Researcher: The target is Golgi-associated PDZ and coiled-coil motif-containing protein, from an arthropod, possibly just one domain: MATSAVAMKWLELLEKEFDRAYLDLDILLGEVDEEQCDITYEARRRMSALSSAFAQLCHKAQTVFETNEKLEVSARFSLCRQR

The starting binder is a nanobody: EVQLVESGGGLVQPGRSLTLSCAASGFTGGIPIFGWYRQAPGKQRELVAAILNRYTREADSVKGRFTISRDNAKNSIYLQMNSLRPEDTALYYCALRIAIIDGGDYVYAQYWGQGTQVTVSS

This is the structural model for those sequences.
Amino acid sequence: MATSAVAMKWLELLEKEFDRAYLDLDILLGEVDEEQCDITYEARRRMSALSSAFAQLCHKAQTVFETNEKLEVSARFSLCRQR
Amino acid sequence: EVQLVESGGGLVQPGRSLTLSCAASGFTGGIPIFGWYRQAPGKQRELVAAILNRYTREADSVKGRFTISRDNAKNSIYLQMNSLRPEDTALYYCALRIAIIDGGDYVYAQYWGQGTQVTVSS
Repeated sequence: MATSAVAMKWLELLEKEFDRAYLDLDILLGEVDEEQCDITYEARRRMSALSSAFAQLCHKAQTVFETNEKLEVSARFSLCRQR
Repeated sequence: EVQLVESGGGLVQPGRSLTLSCAASGFTGGIPIFGWYRQAPGKQRELVAAILNRYTREADSVKGRFTISRDNAKNSIYLQMNSLRPEDTALYYCALRIAIIDGGDYVYAQYWGQGTQVTVSS
């Protein structure tokens, strides 16, 4: 079984769960009275910062998974050539 | 600049279906949140449906009848409206919430289309 394929499916699930929470929070902020618009604007700016950080983590995780697959293939090839 | 152009509105009989379209252009960066809103005469504008990436949310009043979707290749957002009722009569707006770069800083902004009229009447 390819461990990186399982890890990639978990990453997809986590991204969907993040998008759900993010959209639900954005909708909730839209229900706040308009006279509180400064607070809701700032909240959305901070939510955008969280979304950016999450996206960077997801990208780094994907890169690690892809690098691990390449190392596994290289190790198998090197082992075969030694014989 | 950001442009949102709605189409697909019209006069229909109760129980029929319509598909609204929103052509979106001119935004950069970020992950956009698109939504459909509606405003009936004498009422406040209300959220009908919203989409972020592949996750969608429809308002309770239209759940099971309306579905929002996005075609990333065409940069178009759709609202499929089934089993239409007279109370669905309203001006329907496409909206975008997104962070944009203005003067080197991120500014969180919301954009609106001009709206497309949907009238459900016998």

How does it sit?

Modeller: It lies against a helical surface. Every structure and outcome here is predicted, and none is measured. Numbering runs sequentially along each chain, without an antibody scheme.

Binder Ile33 in CDR1, framework Leu47, and Ala50, Leu52 and Tyr55 in CDR2 cover a hydrophobic patch around target Tyr22, Leu23 and Ile27. Binder Asn53 hydrogen-bonds to target Asp19, and binder Arg57 forms a salt bridge with target Asp24. In CDR3, Arg97 and Tyr108 both engage target Asp26 and lie against target Arg44.

Researcher: Can the variant with Ala50 to Met and Tyr108 to Met out-bind the start?

Modeller: No, it is predicted to tie, so the start remains the reference, the design to beat. Met50 extends to target Ile27. Met108 gives up the hydrogen bond to target Asp26 but stays against target Tyr41 and Arg44, adding Arg45. Extra packing may offset the missing bond.

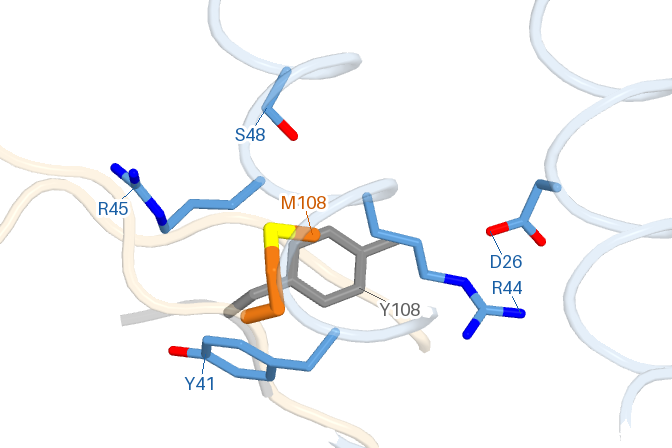
Tyr108 to Met beside target Asp26, Tyr41, Arg44 and Arg45, with the old side chain gray, the new one orange and target residues blue. Throughout, dashed lines are the polar contacts of just the one model drawn; the description keeps to bonds found in a majority of the models.

Researcher: Should I prioritize Gly30 to Ile with Val107 to Gly?

Modeller: Yes, predicted binding rises, and this becomes the reference. In CDR1, Ile30 reaches target Ser51, where glycine had no lasting contact. In CDR3, Val107 only grazed target Tyr41, whereas Gly107 makes a backbone hydrogen bond to target Ser48. Binder Ile31, Ala99 and Ile101 settle against target Ser51, Ser48 and Ser52 respectively, though Tyr108 loses its backbone bond to target Tyr41. Glycine may let the loop fit closer, but either mutation could be responsible.

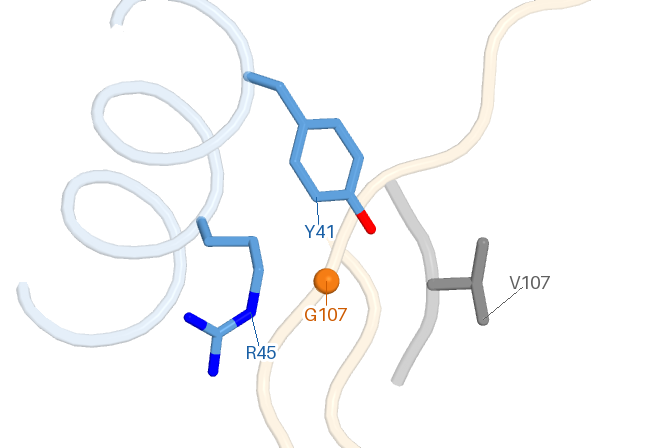
Val107 to Gly, with target Tyr41 and Arg45.

Researcher: What is the net effect of Ile31 to Arg, Ile51 to Leu and Tyr108 to Arg?

Modeller: A net loss in predicted binding. Arg31 gains a salt bridge to target Asp19, and CDR2 position 51 remains peripheral. Arg108 leaves target Tyr41 and brings positive charge near target Arg44, while binder Gly107 loses its backbone bond. Repulsion is a plausible cause, though it isn't isolated.

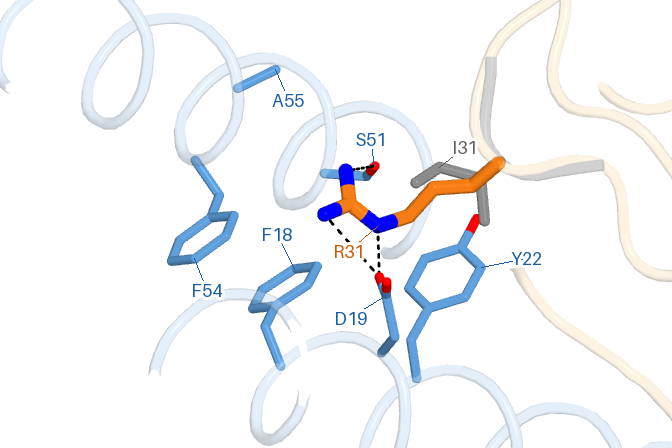
Ile31 to Arg, with target Phe18, Asp19, Tyr22 and Ser51.

Researcher: Is binding lost with Ile100 to Tyr and Gln110 to Asp?

Modeller: No, it is predicted to be preserved, and the reference stays. CDR3 position 100 bonds to target Ser48 through its backbone, which either residue can supply. Position 110 has no stable contact either way. Binder Ile30 and Arg97 shed some packing without evident cost.

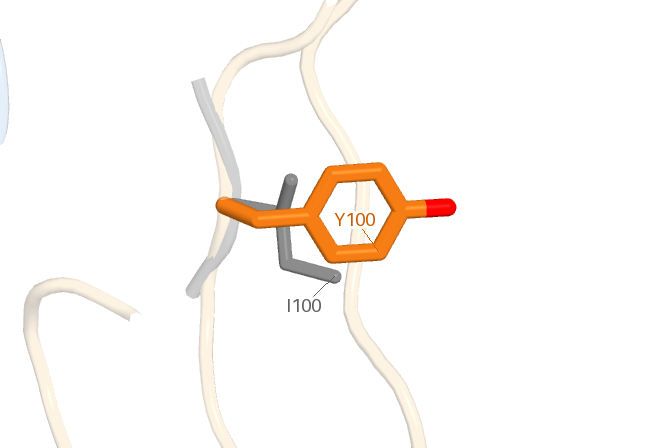
Ile100 to Tyr, with no target residue near enough to draw.

Researcher: Where does Ile30 to Leu with Tyr106 to Phe land relative to the reference?

Modeller: On par in the predictions, so neither is kept. Binder positions 30 and 101 lose their packing. In CDR3, Phe106 retains the backbone bond to target Arg45 and rests on target Ser48, Ala49 and Ser52, suggesting that the tyrosine hydroxyl is dispensable.

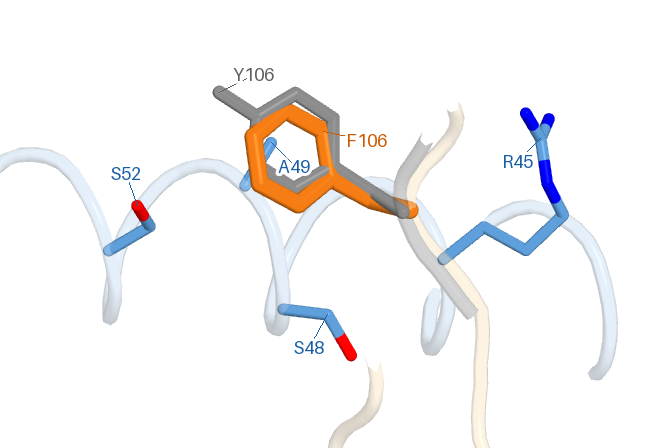
Tyr106 to Phe, with target Arg45, Ser48, Ala49 and Ser52.

Researcher: True or false: combining Tyr55 to Gly, Gly107 to Ile and Tyr108 to Ala strengthens binding.

Modeller: False; modelled binding gets weaker. Removing the rings sacrifices packing on target Arg20, Leu23 and Asp24 at one end and Tyr41 and Arg44 at the other. Ile107 also lacks the backbone bond to target Ser48. New links, including Gly55's backbone to target Asp19 and binder Arg54 to target Glu12, apparently cannot compensate.

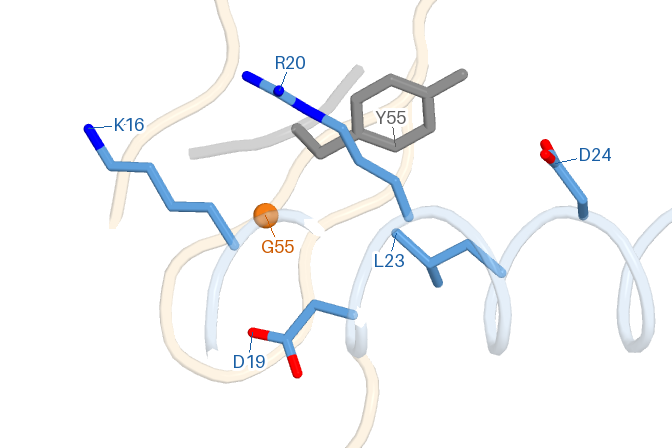
Tyr55 to Gly, with target Asp19, Arg20, Leu23 and Asp24.

Researcher: Can a variant with Arg97 to Leu, Ile100 to Leu and Tyr106 to Arg out-bind the reference?

Modeller: No, it is predicted to fall far short. It has no reliable placement on the target, so only the old contacts offer clues. Leu97 cannot replace the salt bridge to target Asp26, and Arg106 would put positive charge near target Arg45. Either might contribute.

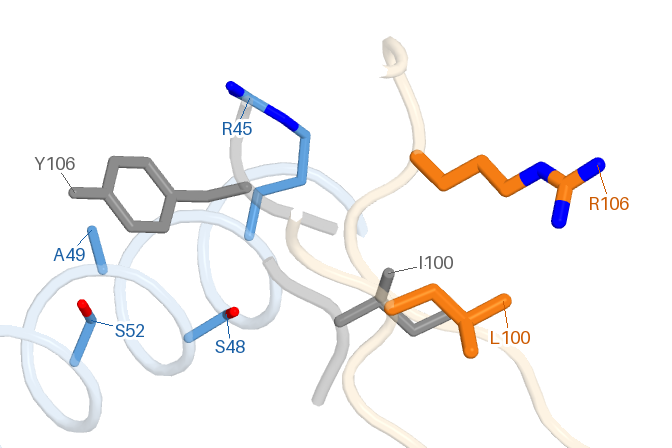
Tyr106 to Arg and Ile100 to Leu, overlaid on the earlier design's pose, with target Arg45, Ser48, Ala49 and Ser52.

Researcher: Should I prioritize Arg57 to Trp with Tyr108 to Leu?

Modeller: No, expected binding falls. Trp57 still touches target Ile27 but cannot form the salt bridge to target Asp24. Leu108 keeps contact with target Tyr41 and Arg44 and adds Arg45, while binder Ile30, Ala99 and Ile101 lose their packing. The missing charge pair is a reasonable suspect, though the mutations aren't separated.

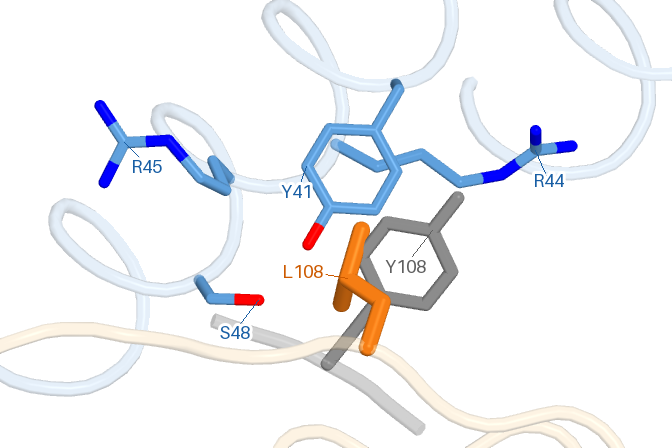
Tyr108 to Leu, with target Tyr41, Arg44, Arg45 and Ser48.

Researcher: What is the net effect of Ala99 to Tyr, Ile100 to Tyr and Ile101 to Val?

Modeller: A net gain in computed binding, and all three enter the reference. Ala99 touched only target Ser48. Tyr99 also spans target Tyr22, Asp26, Arg44 and Met47, hydrogen-bonding to Asp26 and Arg44. A ring tipped with a hydroxyl suits that mixture of hydrophobic and charged groups. Tyr100 keeps its backbone bond and Val101 makes only glancing contact, so Tyr99 is the likeliest contributor, without being isolated.

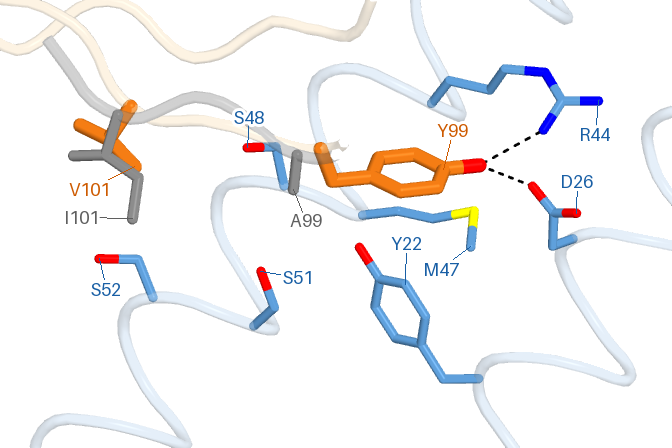
Ala99 to Tyr and Ile101 to Val, with target Tyr22, Asp26, Arg44, Met47, Ser48 and Ser52.

Researcher: Is binding lost with Leu52 to Phe and Tyr99 to Arg?

Modeller: Yes, predicted binding declines sharply. Phe52 covers target Asp19, Tyr22 and Leu23 as leucine did, but Arg99 retains only target Ser48. Binder Tyr55 and Gly107 lose hydrogen bonds too. Arginine seems a poor substitute for the ring, although extra bulk at 52 may also matter.

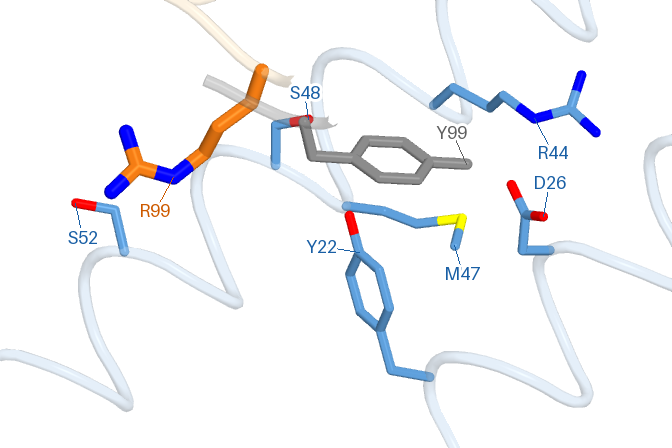
Tyr99 to Arg, with target Tyr22, Asp26, Arg44, Met47 and Ser48.

Researcher: Where does Pro32 to Gln with Arg97 to Lys land?

Modeller: Above the reference in predicted binding, so both carry forward. Lys97 keeps the salt bridge to target Asp26 and no longer presses against target Arg44, though their charges remain close. Binder Tyr108 gains a hydrogen bond to that arginine, while binder Tyr55 loses one to target Asp24. CDR1 position 32 has no persistent contact before or after, so any effect there is probably indirect.

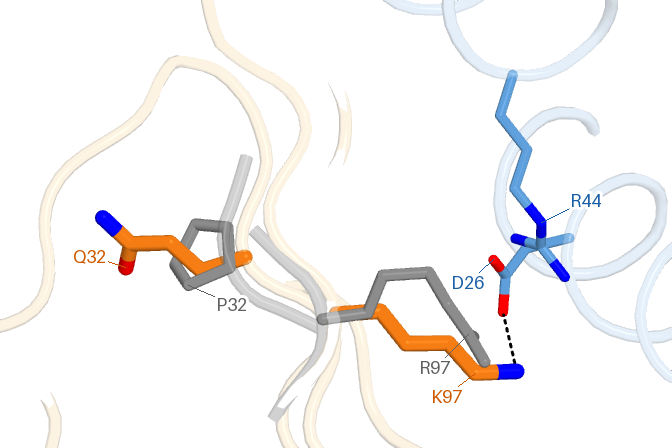
Arg97 to Lys and Pro32 to Gln, with target Asp26 and Arg44.

Researcher: True or false: Ile33 to Arg with Tyr108 to Lys strengthens binding.

Modeller: False; predicted binding is far weaker, and no trustworthy arrangement emerges. Ile33 sat against target Leu23 and Asp26, and Tyr108 against target Tyr41 and Arg44. The mutations would plausibly push one charge into the hydrophobic patch and another against a like charge.

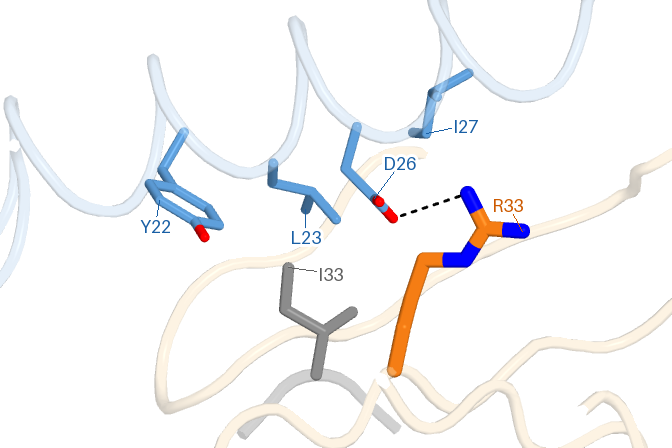
Ile33 to Arg, with target Tyr22, Leu23, Asp26 and Ile27.

Researcher: Can Arg54 to Glu with Tyr99 to Ala out-bind the reference?

Modeller: No, it falls short in the predictions. In CDR2, Glu54 gains a salt bridge to target Lys16, where arginine had no regular partner. Ala99 keeps only target Ser48, giving up the ring's broad packing and hydrogen bonds, which probably outweighs the new bridge.

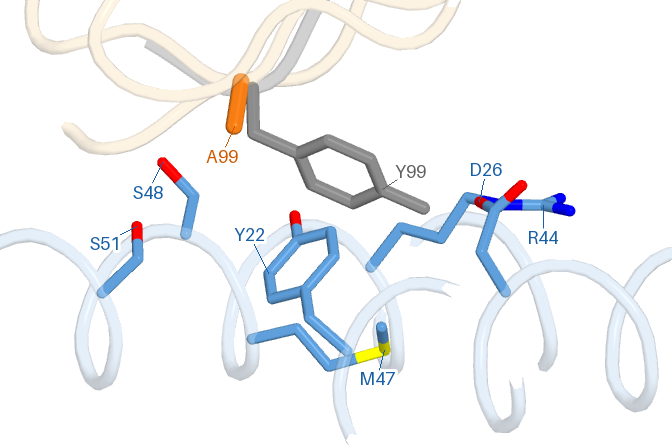
Tyr99 to Ala, with target Tyr22, Asp26, Arg44, Met47 and Ser48.

Researcher: Should I prioritize Lys97 to Asn with Tyr106 to Thr?

Modeller: No particular reason; computed binding is about the same, and the reference stands. Asn97 trades the salt bridge to target Asp26 for a hydrogen bond and removes the charge beside target Arg44, changes that may cancel. Thr106 keeps the backbone bond and packing, and adds hydrogen bonds to target Arg45, so a ring seems optional there.

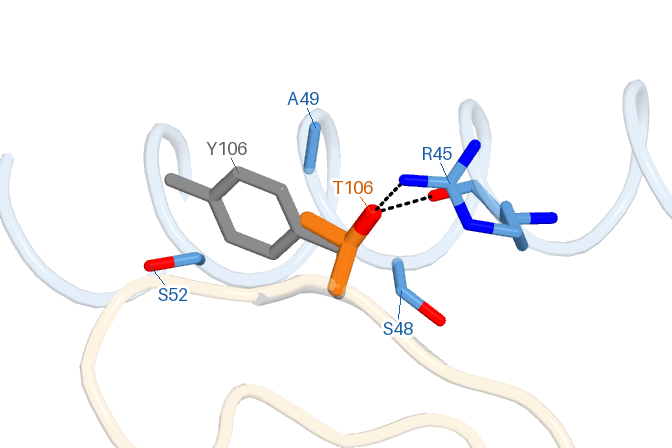
Tyr106 to Thr, with target Arg45, Ser48, Ala49 and Ser52.

Researcher: What is the net effect of Arg54 to Glu, Tyr99 to Ala and Gln110 to Asp?

Modeller: A net loss in modelled binding. As in the earlier step, Glu54 pairs with target Lys16 and Ala99 reaches only target Ser48. Asp110 finds no stable partner, and binder Tyr108 loses its hydrogen bond to target Arg44.

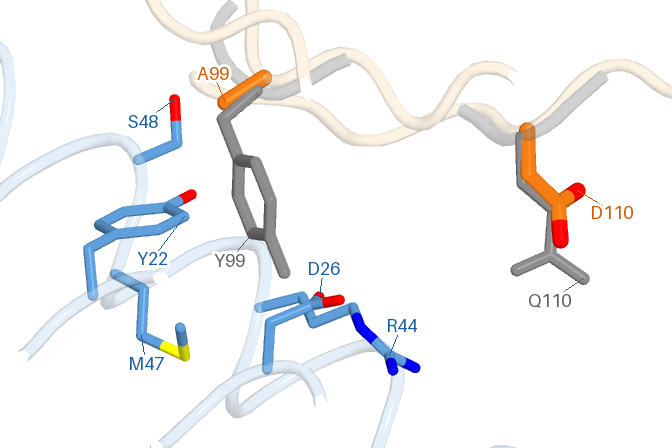
Tyr99 to Ala and Gln110 to Asp, with target Tyr22, Asp26, Arg44, Met47 and Ser48.

Researcher: Is binding lost with Ile33 to Val and Leu52 to Tyr?

Modeller: Yes, it is predicted to decline. The shorter Val33 no longer reaches target Leu23. Tyr52 gains a hydrogen bond to target Asp19 but leaves target Tyr22. Binder Ala50 and Tyr55 also shift from target Leu23 to other residues, so poorer coverage of the hydrophobic patch may explain this step.

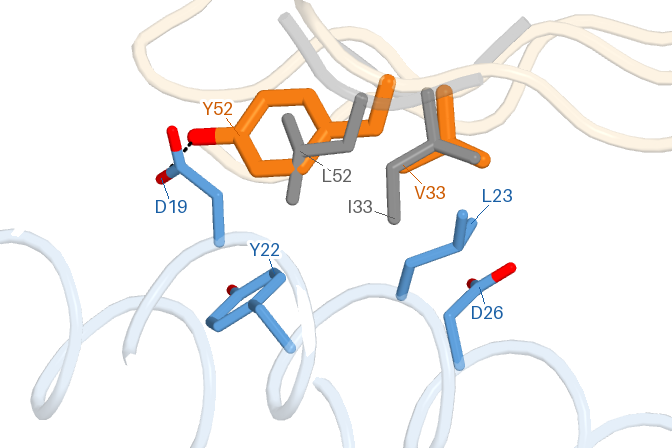
Leu52 to Tyr and Ile33 to Val, with target Asp19, Tyr22, Leu23 and Asp26.

Researcher: Where does Gln32 to Glu with Arg54 to Glu land?

Modeller: On par in predicted binding, so neither is adopted. Position 32 still has no lasting contact, and Glu54 merely brushes target Lys16. Its apparent neutrality here points to Tyr99 to Ala as the costly mutation in the steps that combined them.

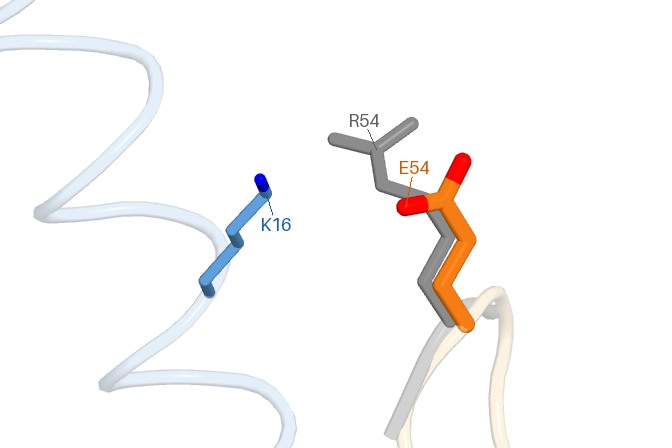
Arg54 to Glu, with target Lys16.

Researcher: Which design is best overall?

Modeller: The one carrying Gly30 to Ile, Pro32 to Gln, Arg97 to Lys, Ala99 to Tyr, Ile100 to Tyr, Ile101 to Val and Val107 to Gly. It is predicted to bind far better than the start, with a confidently modelled interface: EVQLVESGGGLVQPGRSLTLSCAASGFTGIIQIFGWYRQAPGKQRELVAAILNRYTREADSVKGRFTISRDNAKNSIYLQMNSLRPEDTALYYCALKIYYVDGGDYGYAQYWGQGTQVTVSS

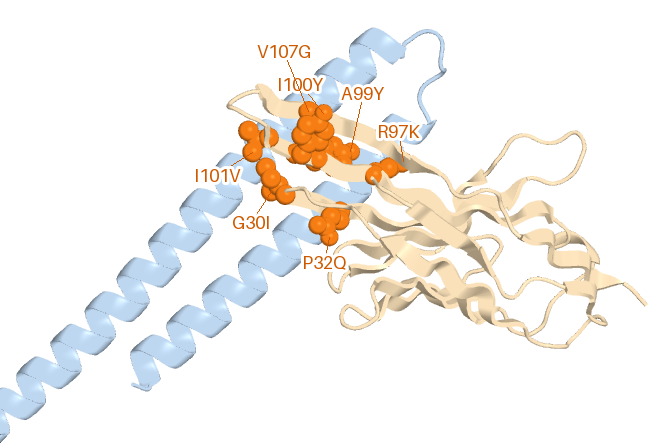
The final complex, with the target pale blue, the binder pale orange and side chains that differ from the start as orange spheres.

Researcher: What does this target want from a binder?

Modeller: The predictions favor hydrophobic cover over target Tyr22, Leu23 and Ile27, supplied by binder Ile31, Ile33, Leu47, Ala50, Leu52 and Tyr55. Around it, they favor polar partners for the acids: Asn53 for target Asp19, Arg57 for target Asp24, and Lys97 for target Asp26, where asparagine also appears acceptable.

In CDR3 they favor Tyr99 bridging target Asp26 and Arg44, Tyr108 against target Tyr41 and Arg44, and Gly107 bonding to target Ser48. Binder positions 100 and 106 bond through their backbones and tolerate some variety.

Because the mutations come in groups, the cautions are inferences: avoid positive charge at binder positions 33, 99, 106 and 108, avoid cutting the tyrosines at 55, 99 and 108 down to tiny residues, and avoid uncovering target Leu23 in exchange for a polar bond at the edge.